The target is autolytic lysozyme.

Target sequence: MLHGIDVSSFQSTSYDTDGLSFVFMKATEGRSYVNPRLTAQTKTGRDAGLVVGFYHFLWPGNLDDQADHFLQHAPDRPGDILAVDWENTSDGSHASNAEKDSFIRRLKHLRPHNRVMLYCNREFWLNVDRTSYAGDGLWIADYVTAGKPRIKAKWRIHQYSSQPHDKNVADFASKDALKEWAGG

Starting binder sequence: MFFDFAQFNFPFDKKKFKKLLKKYKKLRKLLKKNGADQNVLAFFDDTFRGYFYKKMGFPASPMSEEALKELKEILMKYLKLTEEEAEEILK

Backbone model:
């Protein structure tokens, strides 16, 4: 399995890339927030030859505005991966199943050459999700042994730790296999 | 939410965790009341996570010096604090 991390404004722009095959940067949240470290964190990942992904923290409502906002800041490059971060907002709300599914489908329509993943934790997958739709692949958060998330569904990325980073493993045989999948 | 301790499967000081979570919720409410918009609040949420992990003694990546400085500046601006007062909150 391949190792990767995900980063947001909390993490350094010069994060350690040793032993990594991929990195996801938070790009945007809601209608107007942009990670102020996005450009520099992206450069670090690209300079290290990592597969690069971008995620959007999804709020309920205004789905077209959120999609346009995300795609304005996530570079339109073949081989980059897009992800939808589906969880409780700080106000205690979350996007509905219909909103989450339609947002992923809209991203895939607007970026037909990029893979679009669903990120959620185990509680959301088991108890909130009712459609089993994860776009091009599930990115599941469950802080247990890497590669053994406690779900039945197929997954592509397992976020298994928040320490020292949000650490992930990807279920691909090699970095080249991941690149081929990402490039479509 | 990344502060949900149900996601953690290792032993940690649950009393300290709940105390820090209460601090987070109080600070966030005050920032919003004092005019912090969703962008400031989203940035606060992301950067406070690093502070939270540091205070818990979790083995975490170093919080960036830029993020810590920016977190302090947000507290100073929206809570009308001196630098010393903001540093005391973040101790």
């Amino acid at each position: 399995m391949l190792h990767g991390i995900d980063v947001s404004s909390f993490q350094s722009t010069s994060y350690d890339t040793d032993g990594l095959s991929f990195v996801f940067m938070k790009a945007t949240e809601g209608r107007s927030y942009v990670n102020p470290r996005l450009t520099a964190q992206t450069k670090t990942g690209r300079d290290a030859g990592l597969v690069v992904g971008f995620y959007h923290f999804l709020w309920p409502g205004n789905l077209d505005d959120q999609a346009d906002h995300f795609l304005q800041h996530a570079p339109d490059r073949p081989g980059d991966i897009l992800a939808v971060d589906w969880e409780n907002t700080s106000d205690g709300s979350h996007a509905s199943n219909a909103e989450k599914d339609s947002f992923i489908r809209r991203l895939k329509h607007l970026r037909p050459h990029n893979r679009v993943m669903l990120y959620c934790n185990r509680e959301f997958w088991l108890n909130v999700d009712r459609t089993s739709y994860a776009g091009d692949g599930l990115w599941i958060a469950d802080y247990v042994t890497a590669g053994k998330p406690r779900i039945k569904a197929k997954w592509r990325i397992h976020q298994y730790s928040s320490q020292p980073h949000d650490k992930n493993v990807a279920d691909f045989a090699s970095k080249d296999a991941l690149k081929e999948w990402a490039g479509g | 939410m990344f502060f949900d301790f149900a996601q953690f499967n290792f032993p940690f000081d649950k009393k300290k965790f709940k105390k820090l979570l209460k601090k987070y919720k109080k600070l966030r409410k005050l920032l919003k009341k004092n005019g912090a918009d969703q962008n400031v609040l989203a940035f606060f949420d992301d950067t406070f996570r690093g502070y939270f992990y540091k205070k818990m003694g979790f083995p975490a990546s170093p919080m960036s010096e830029e993020a810590l400085k920016e977190l302090k500046e947000i507290l100073m601006k929206y809570l009308k604090l001196t630098e010393e007062e903001a540093e005391e909150i973040l101790k």

All structures and binding effects described here are inferred by computation, not observed.

## Design 1: positions 7 and 50

After Q7N and G50V, how well does the binder bind? Probably less well, and no reliable pose emerges. Binder Gln7 had rested against target Tyr143, while Gly50 grazed target Phe10. A shorter amide may fall short, or valine may crowd the helix face.

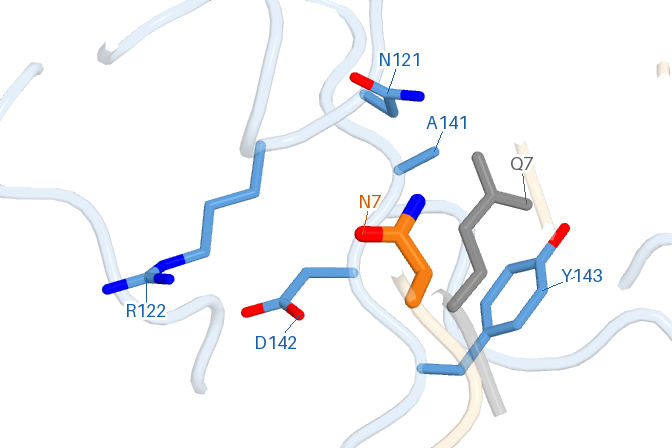
Q7N near target Tyr143, with the old side chain gray, the new one orange and target residues blue. Each close-up shows one of several predicted models, with close polar atoms joined by dashes; some don't hold up in repeat predictions, and the text doesn't count them.

## Design 2: positions 61 and 66

Do S61R and E66F hurt binding? Yes, it is predicted to suffer, and the binder's placement becomes uncertain. Its Ser61 had hydrogen-bonded to target Pro164, and Glu66 lay just within reach of target Arg37. Either bulky replacement could be responsible.

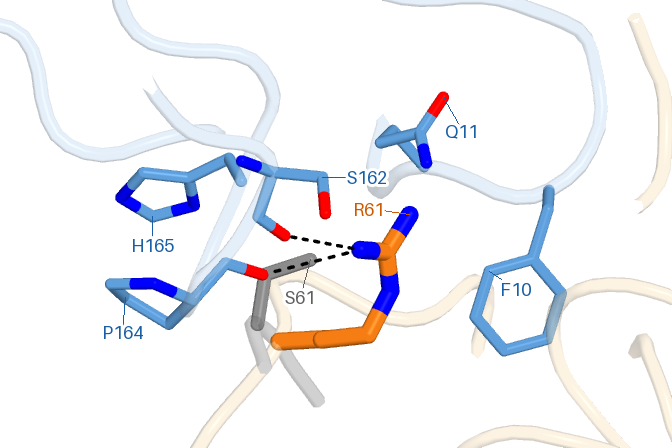
S61R beside target Ser162, Pro164 and His165.

## Design 3: positions 46 and 70

With D46E and E70D, would the binder hold on more firmly? Yes, in the prediction. Both acids keep their salt bridges, position 46 to target Lys26 and position 70 to target Arg37. The longer Glu46 also hydrogen-bonds to target Ser9 and Tyr33, which may help, although binder Arg49 loses its bridge to target Asp166. This design becomes the template.

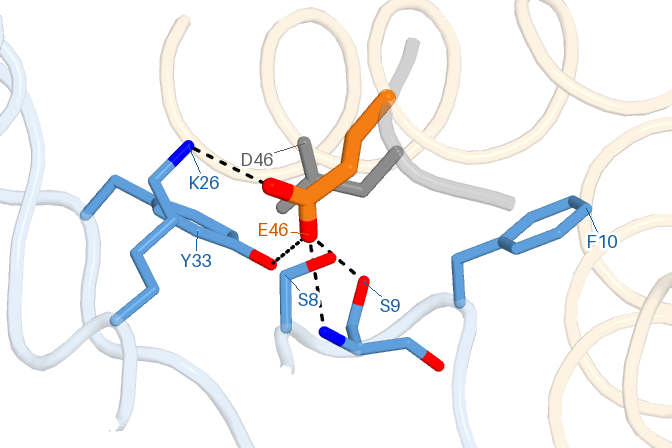
D46E among target Ser9, Lys26 and Tyr33.

## Design 4: positions 61 and 70

What do S61A and D70S do to affinity? Computed affinity decreases. The binder's backbone bond at position 61 shifts from target Ser162 to Pro164, but Ser70 cannot replace aspartate's salt bridge to target Arg37. That missing charge is a plausible cause.

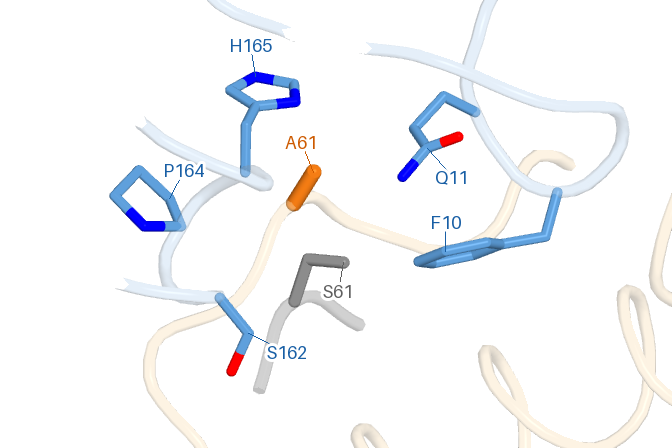
S61A near target Ser162, Pro164 and His165.

## Design 5: positions 2 and 43

Is the design with F2R and F43H an upgrade or a downgrade? A predicted upgrade. Binder Phe2 had no lasting contact, whereas Arg2 lies against target Phe57 and bonds through its backbone to target Glu87. Neighboring Met1 also gains contacts, including target Tyr55. In helix 2, His43 retains phenylalanine's packing against target Tyr33 and Pro36, gives up Ser9, and adds a hydrogen bond to Tyr33. Both replacements enter the template.

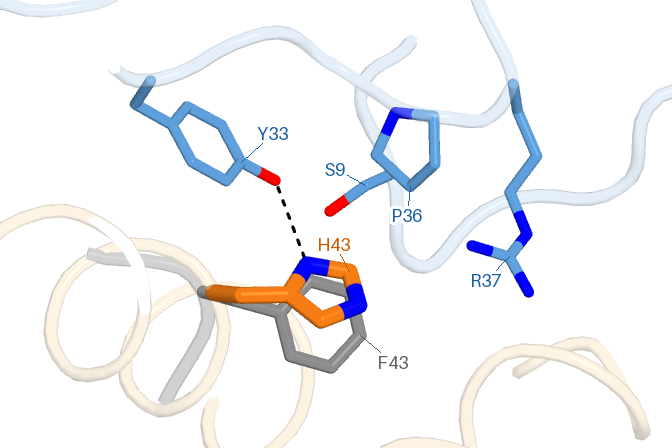
F43H against target Tyr33 and Pro36.

## Design 6: positions 1 and 60

Suppose M1F and A60M are swapped in: would binding improve? No, a downgrade is expected. Binder Met1 had nestled among target Asp6, Tyr55, Tyr119 and Trp139, where Phe1 finds no stable hold, perhaps because a rigid ring fits less easily than a flexible chain. Met60 trades alanine's contact with target Pro164 for Ser162 and Gln163.

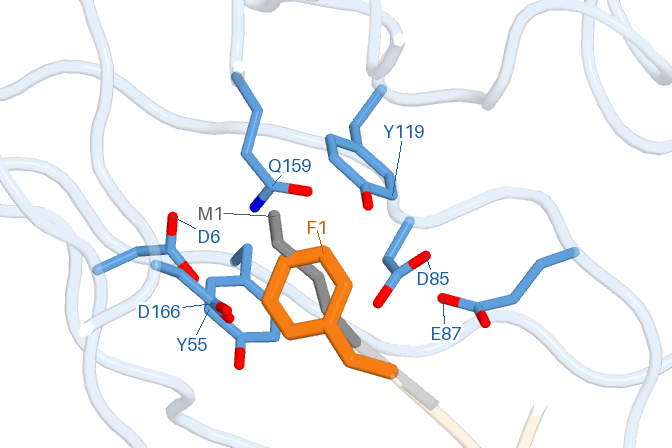
M1F near target Asp6, Tyr55 and Tyr119.

## Design 7: positions 46 and 64

How well does the binder bind with E46I and S64D? Probably far less well, with no dependable pose. Isoleucine cannot reproduce Glu46's salt bridge to target Lys26 or its hydrogen bond to target Ser8. Asp64 might also disturb the binder loop whose backbone had paired with target Phe10.

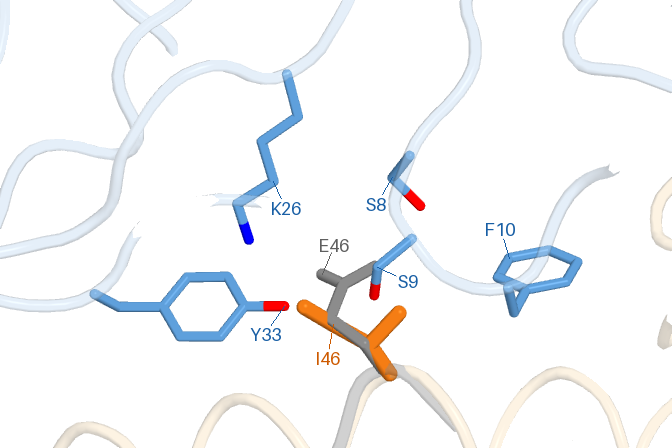
E46I, laid onto the template's pose, near target Ser8, Lys26 and Tyr33.

## Design 8: positions 10 and 59

Do F10V and P59M cost anything? Yes, predicted binding weakens. The binder's Phe10 had leaned on target Gln163, which valine only brushes, and position 59 stays marginal near target Pro164. Losing proline may loosen the binder loop, but the contacts do not settle the cause.

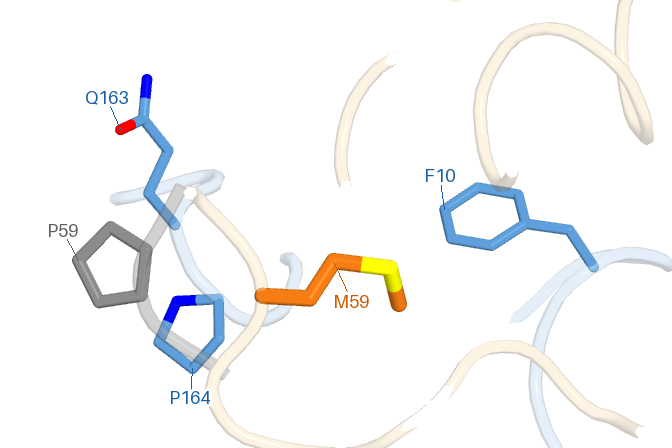
P59M near target Gln163 and Pro164.

## Design 9: positions 38 and 61

Would Q38V and S61N give a firmer grip? No, the modelled grip is about the same. Binder Val38 loses glutamine's faint contact with target Gly30 and Trp59, while Asn61 settles against target His165. Neither original residue was closely engaged, and the template stays.

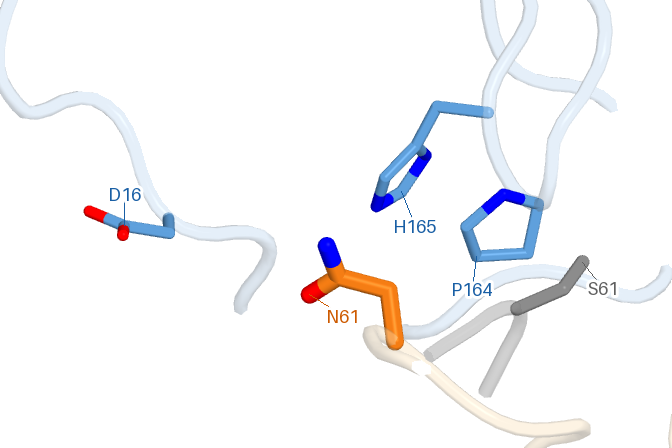
S61N near target Pro164 and His165, with the old binder laid onto the new pose.

## Design 10: positions 46 and 50

How do E46M and G50L affect affinity? Predicted affinity drops sharply, and no convincing complex forms. Methionine approximates glutamate's length but offers no charge to target Lys26. Leucine adds bulk one helical turn away, where glycine had skimmed target Phe10. Either could spoil the fit.

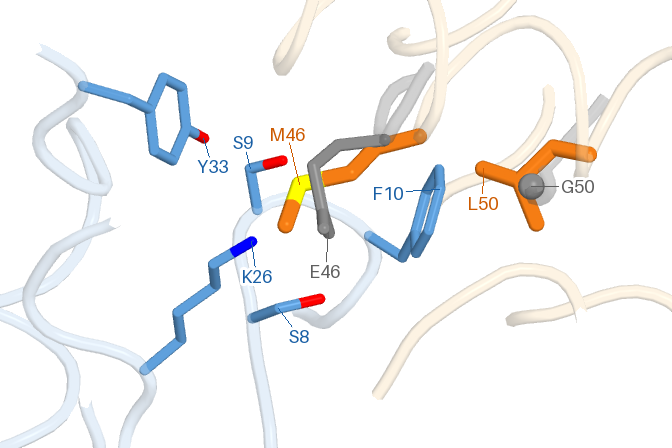
E46M and G50L near target Phe10, Lys26 and Tyr33.

## Design 11: positions 46 and 49

Are E46D and R49K a step up or down? A step up, by prediction. Binder Asp46 keeps the bridge to target Lys26 but gives up contacts with Ser8 and Tyr33. Lys49, like arginine, touches target Phe10 and pairs with target Asp166. The contacts do not explain the gain, though they suggest glutamate's extra reach is dispensable. Both replacements join the template.

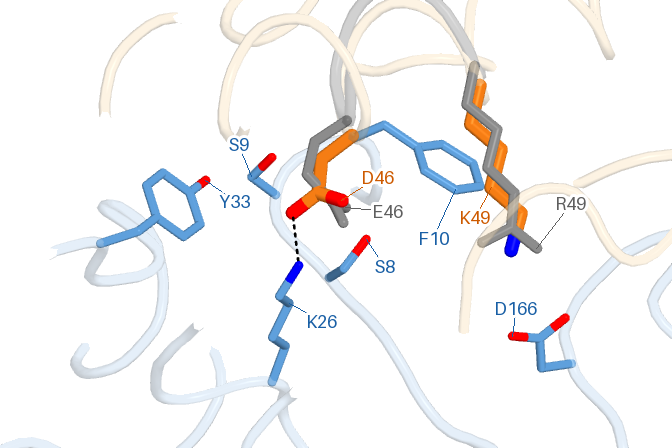
E46D and R49K with target Phe10, Lys26 and Asp166.

## Design 12: positions 8 and 70

Would swapping in F8L and D70N be an upgrade? No, a large downgrade is predicted. Binder Phe8 had packed against target Gln163, while leucine merely grazes Ser162. Asn70 reduces the salt bridge with target Arg37 to a hydrogen bond. Lost aromatic surface and lost charge may both contribute.

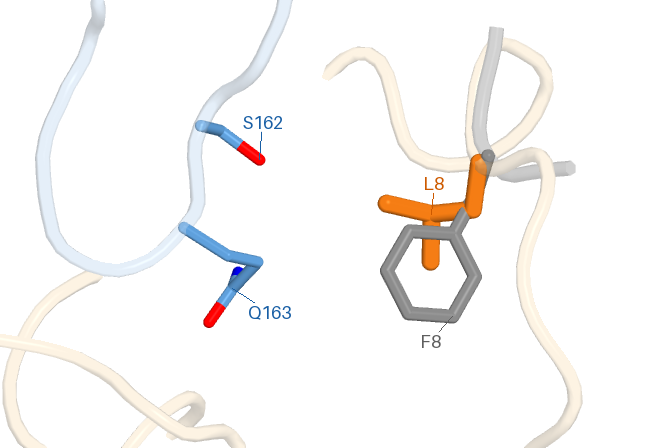
F8L near target Ser162 and Gln163.

## Design 13: positions 4 and 10

After D4H and F10S, how does binding compare? It is probably about the same. Binder His4 loses aspartate's slight contact with target Asn121, and Ser10 only skims target Gln163. The binder's ring at position 10 thus appears expendable, and the template is unchanged.

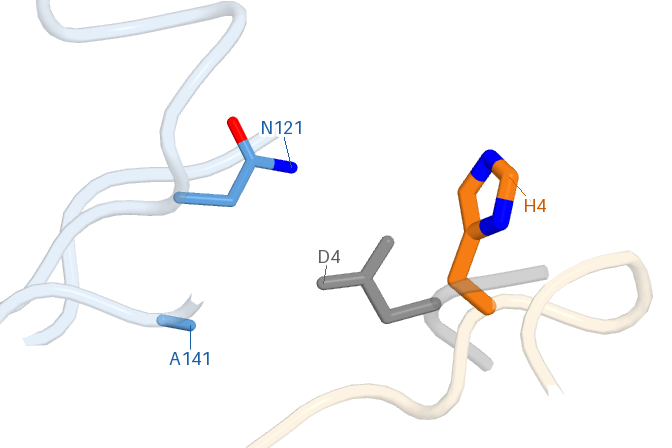
D4H near target Asn121 and Ala141.

## Design 14: positions 1 and 10

Do M1L and F10Q harm binding? No, they are computed to be essentially neutral. Binder Leu1 keeps target Tyr119 and the backbone bond to Glu87, but loses methionine's other contacts. Gln10 makes only glancing contact with target Gln163. New hydrogen bonds from binder Arg28 and Asn39 may compensate. The template stands.

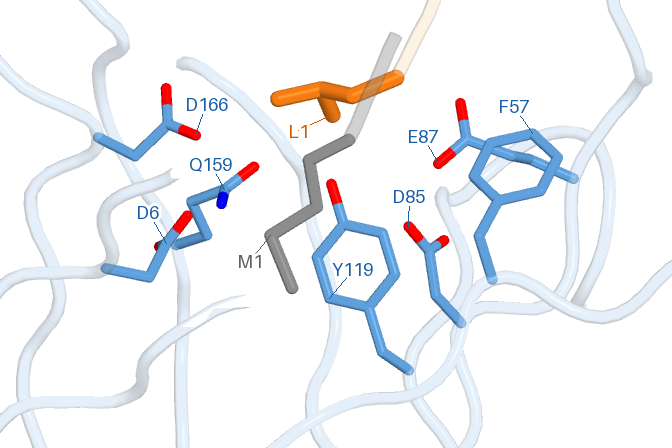
M1L near target Glu87 and Tyr119.

## Design 15: positions 38 and 58

With Q38F and F58Y, would the binder cling more tightly? Yes, it is expected to. Binder Gln38 had packed only against target Trp59, whereas phenylalanine also covers Glu29 and Gly30. Tyr58 sits more loosely on target Gln163 than its predecessor. The broader packing at 38 is the likelier benefit, though it is not tested alone. The template takes both.

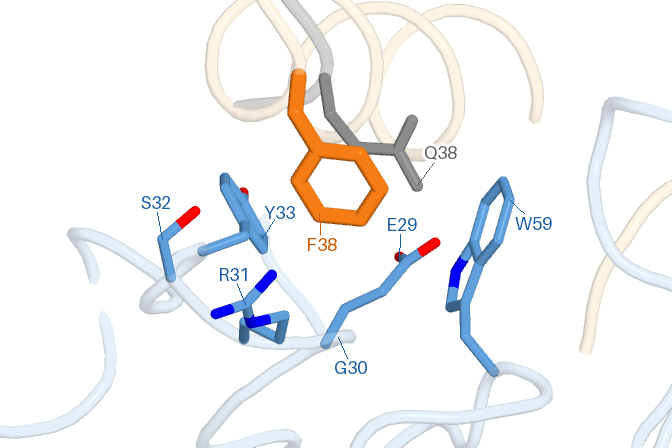
Q38F against target Glu29, Gly30 and Trp59.

## Design 16: positions 56 and 61

What effect do M56Q and S61G have on affinity? None is discernible in the prediction. Binder position 56 has no persistent target contact with either side chain, and Gly61 forfeits only a slight touch on target Pro164. Neither replacement is kept.

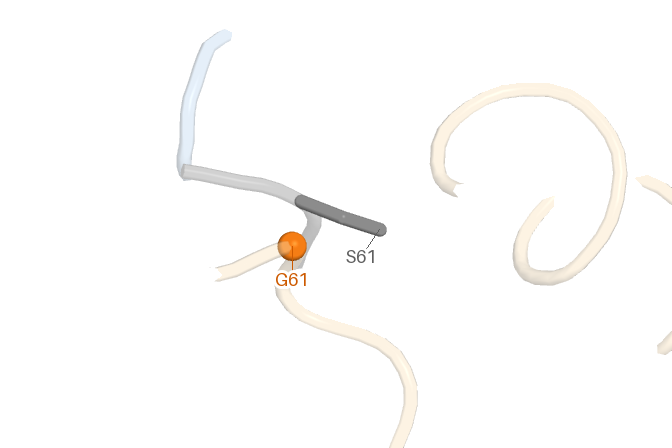
S61G, with no target residue close enough to draw.

## Design 17: positions 1 and 24

Is the design with M1H and Y24N an upgrade or a downgrade? A steep predicted downgrade, with no trustworthy pose. Polar histidine may poorly suit Met1's place among target Tyr55, Tyr119 and Trp139. Binder Tyr24 had scarcely reached target Ser90, but replacing it might destabilize helix 1.

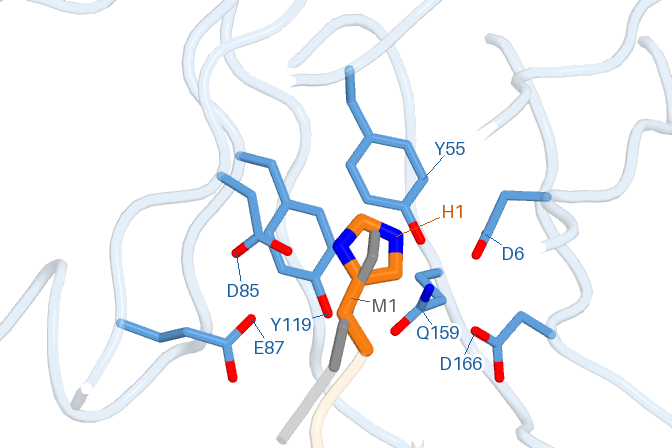
M1H near target Tyr55, Asp85 and Tyr119.

## What the target favors

Design 15 is the best overall, predicted to bind far better than the start, with a confidently modelled interface. It carries F2R, Q38F, F43H, R49K, F58Y and E70D, with position 46 back at aspartate.

Final binder sequence: MRFDFAQFNFPFDKKKFKKLLKKYKKLRKLLKKNGADFNVLAHFDDTFKGYFYKKMGYPASPMSEEALKDLKEILMKYLKLTEEEAEEILK

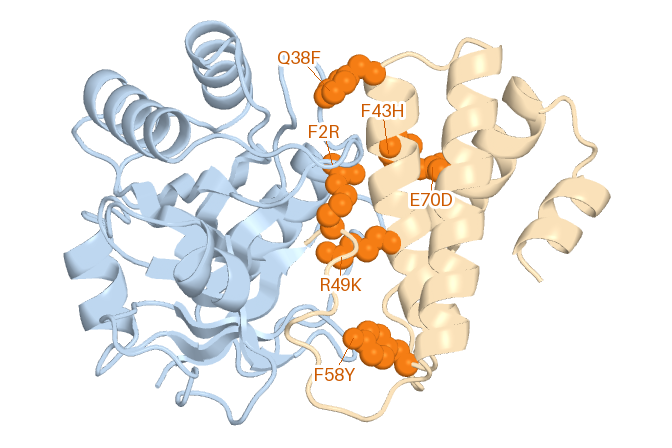
The final complex, with the target pale blue, the binder pale orange and side chains differing from the start as orange spheres.

The predictions favor acids at binder positions 46 and 70, facing target Lys26 and Arg37. At the binder's N-terminus, they favor flexible, nonpolar Met1 among target aromatics, with leucine tolerated, and Arg2, which finally pairs with target Glu29. Along helix 2, they favor Phe38 over target Trp59, Asn39 and His43 hydrogen-bonding around target Ser32 and Tyr33, and Lys49 against target Phe10. The binder loop at 7 to 9, including aromatic Phe8, ends up on target Tyr143, and Ser64 pairs its backbone with target Phe10.

Binder positions 10, 56 and 61 accept some polar or small replacements. Because every replacement comes paired with another, individual blame remains an inference, but the predictions argue against neutralizing either key acid, enlarging Gly50 or putting a ring at position 1.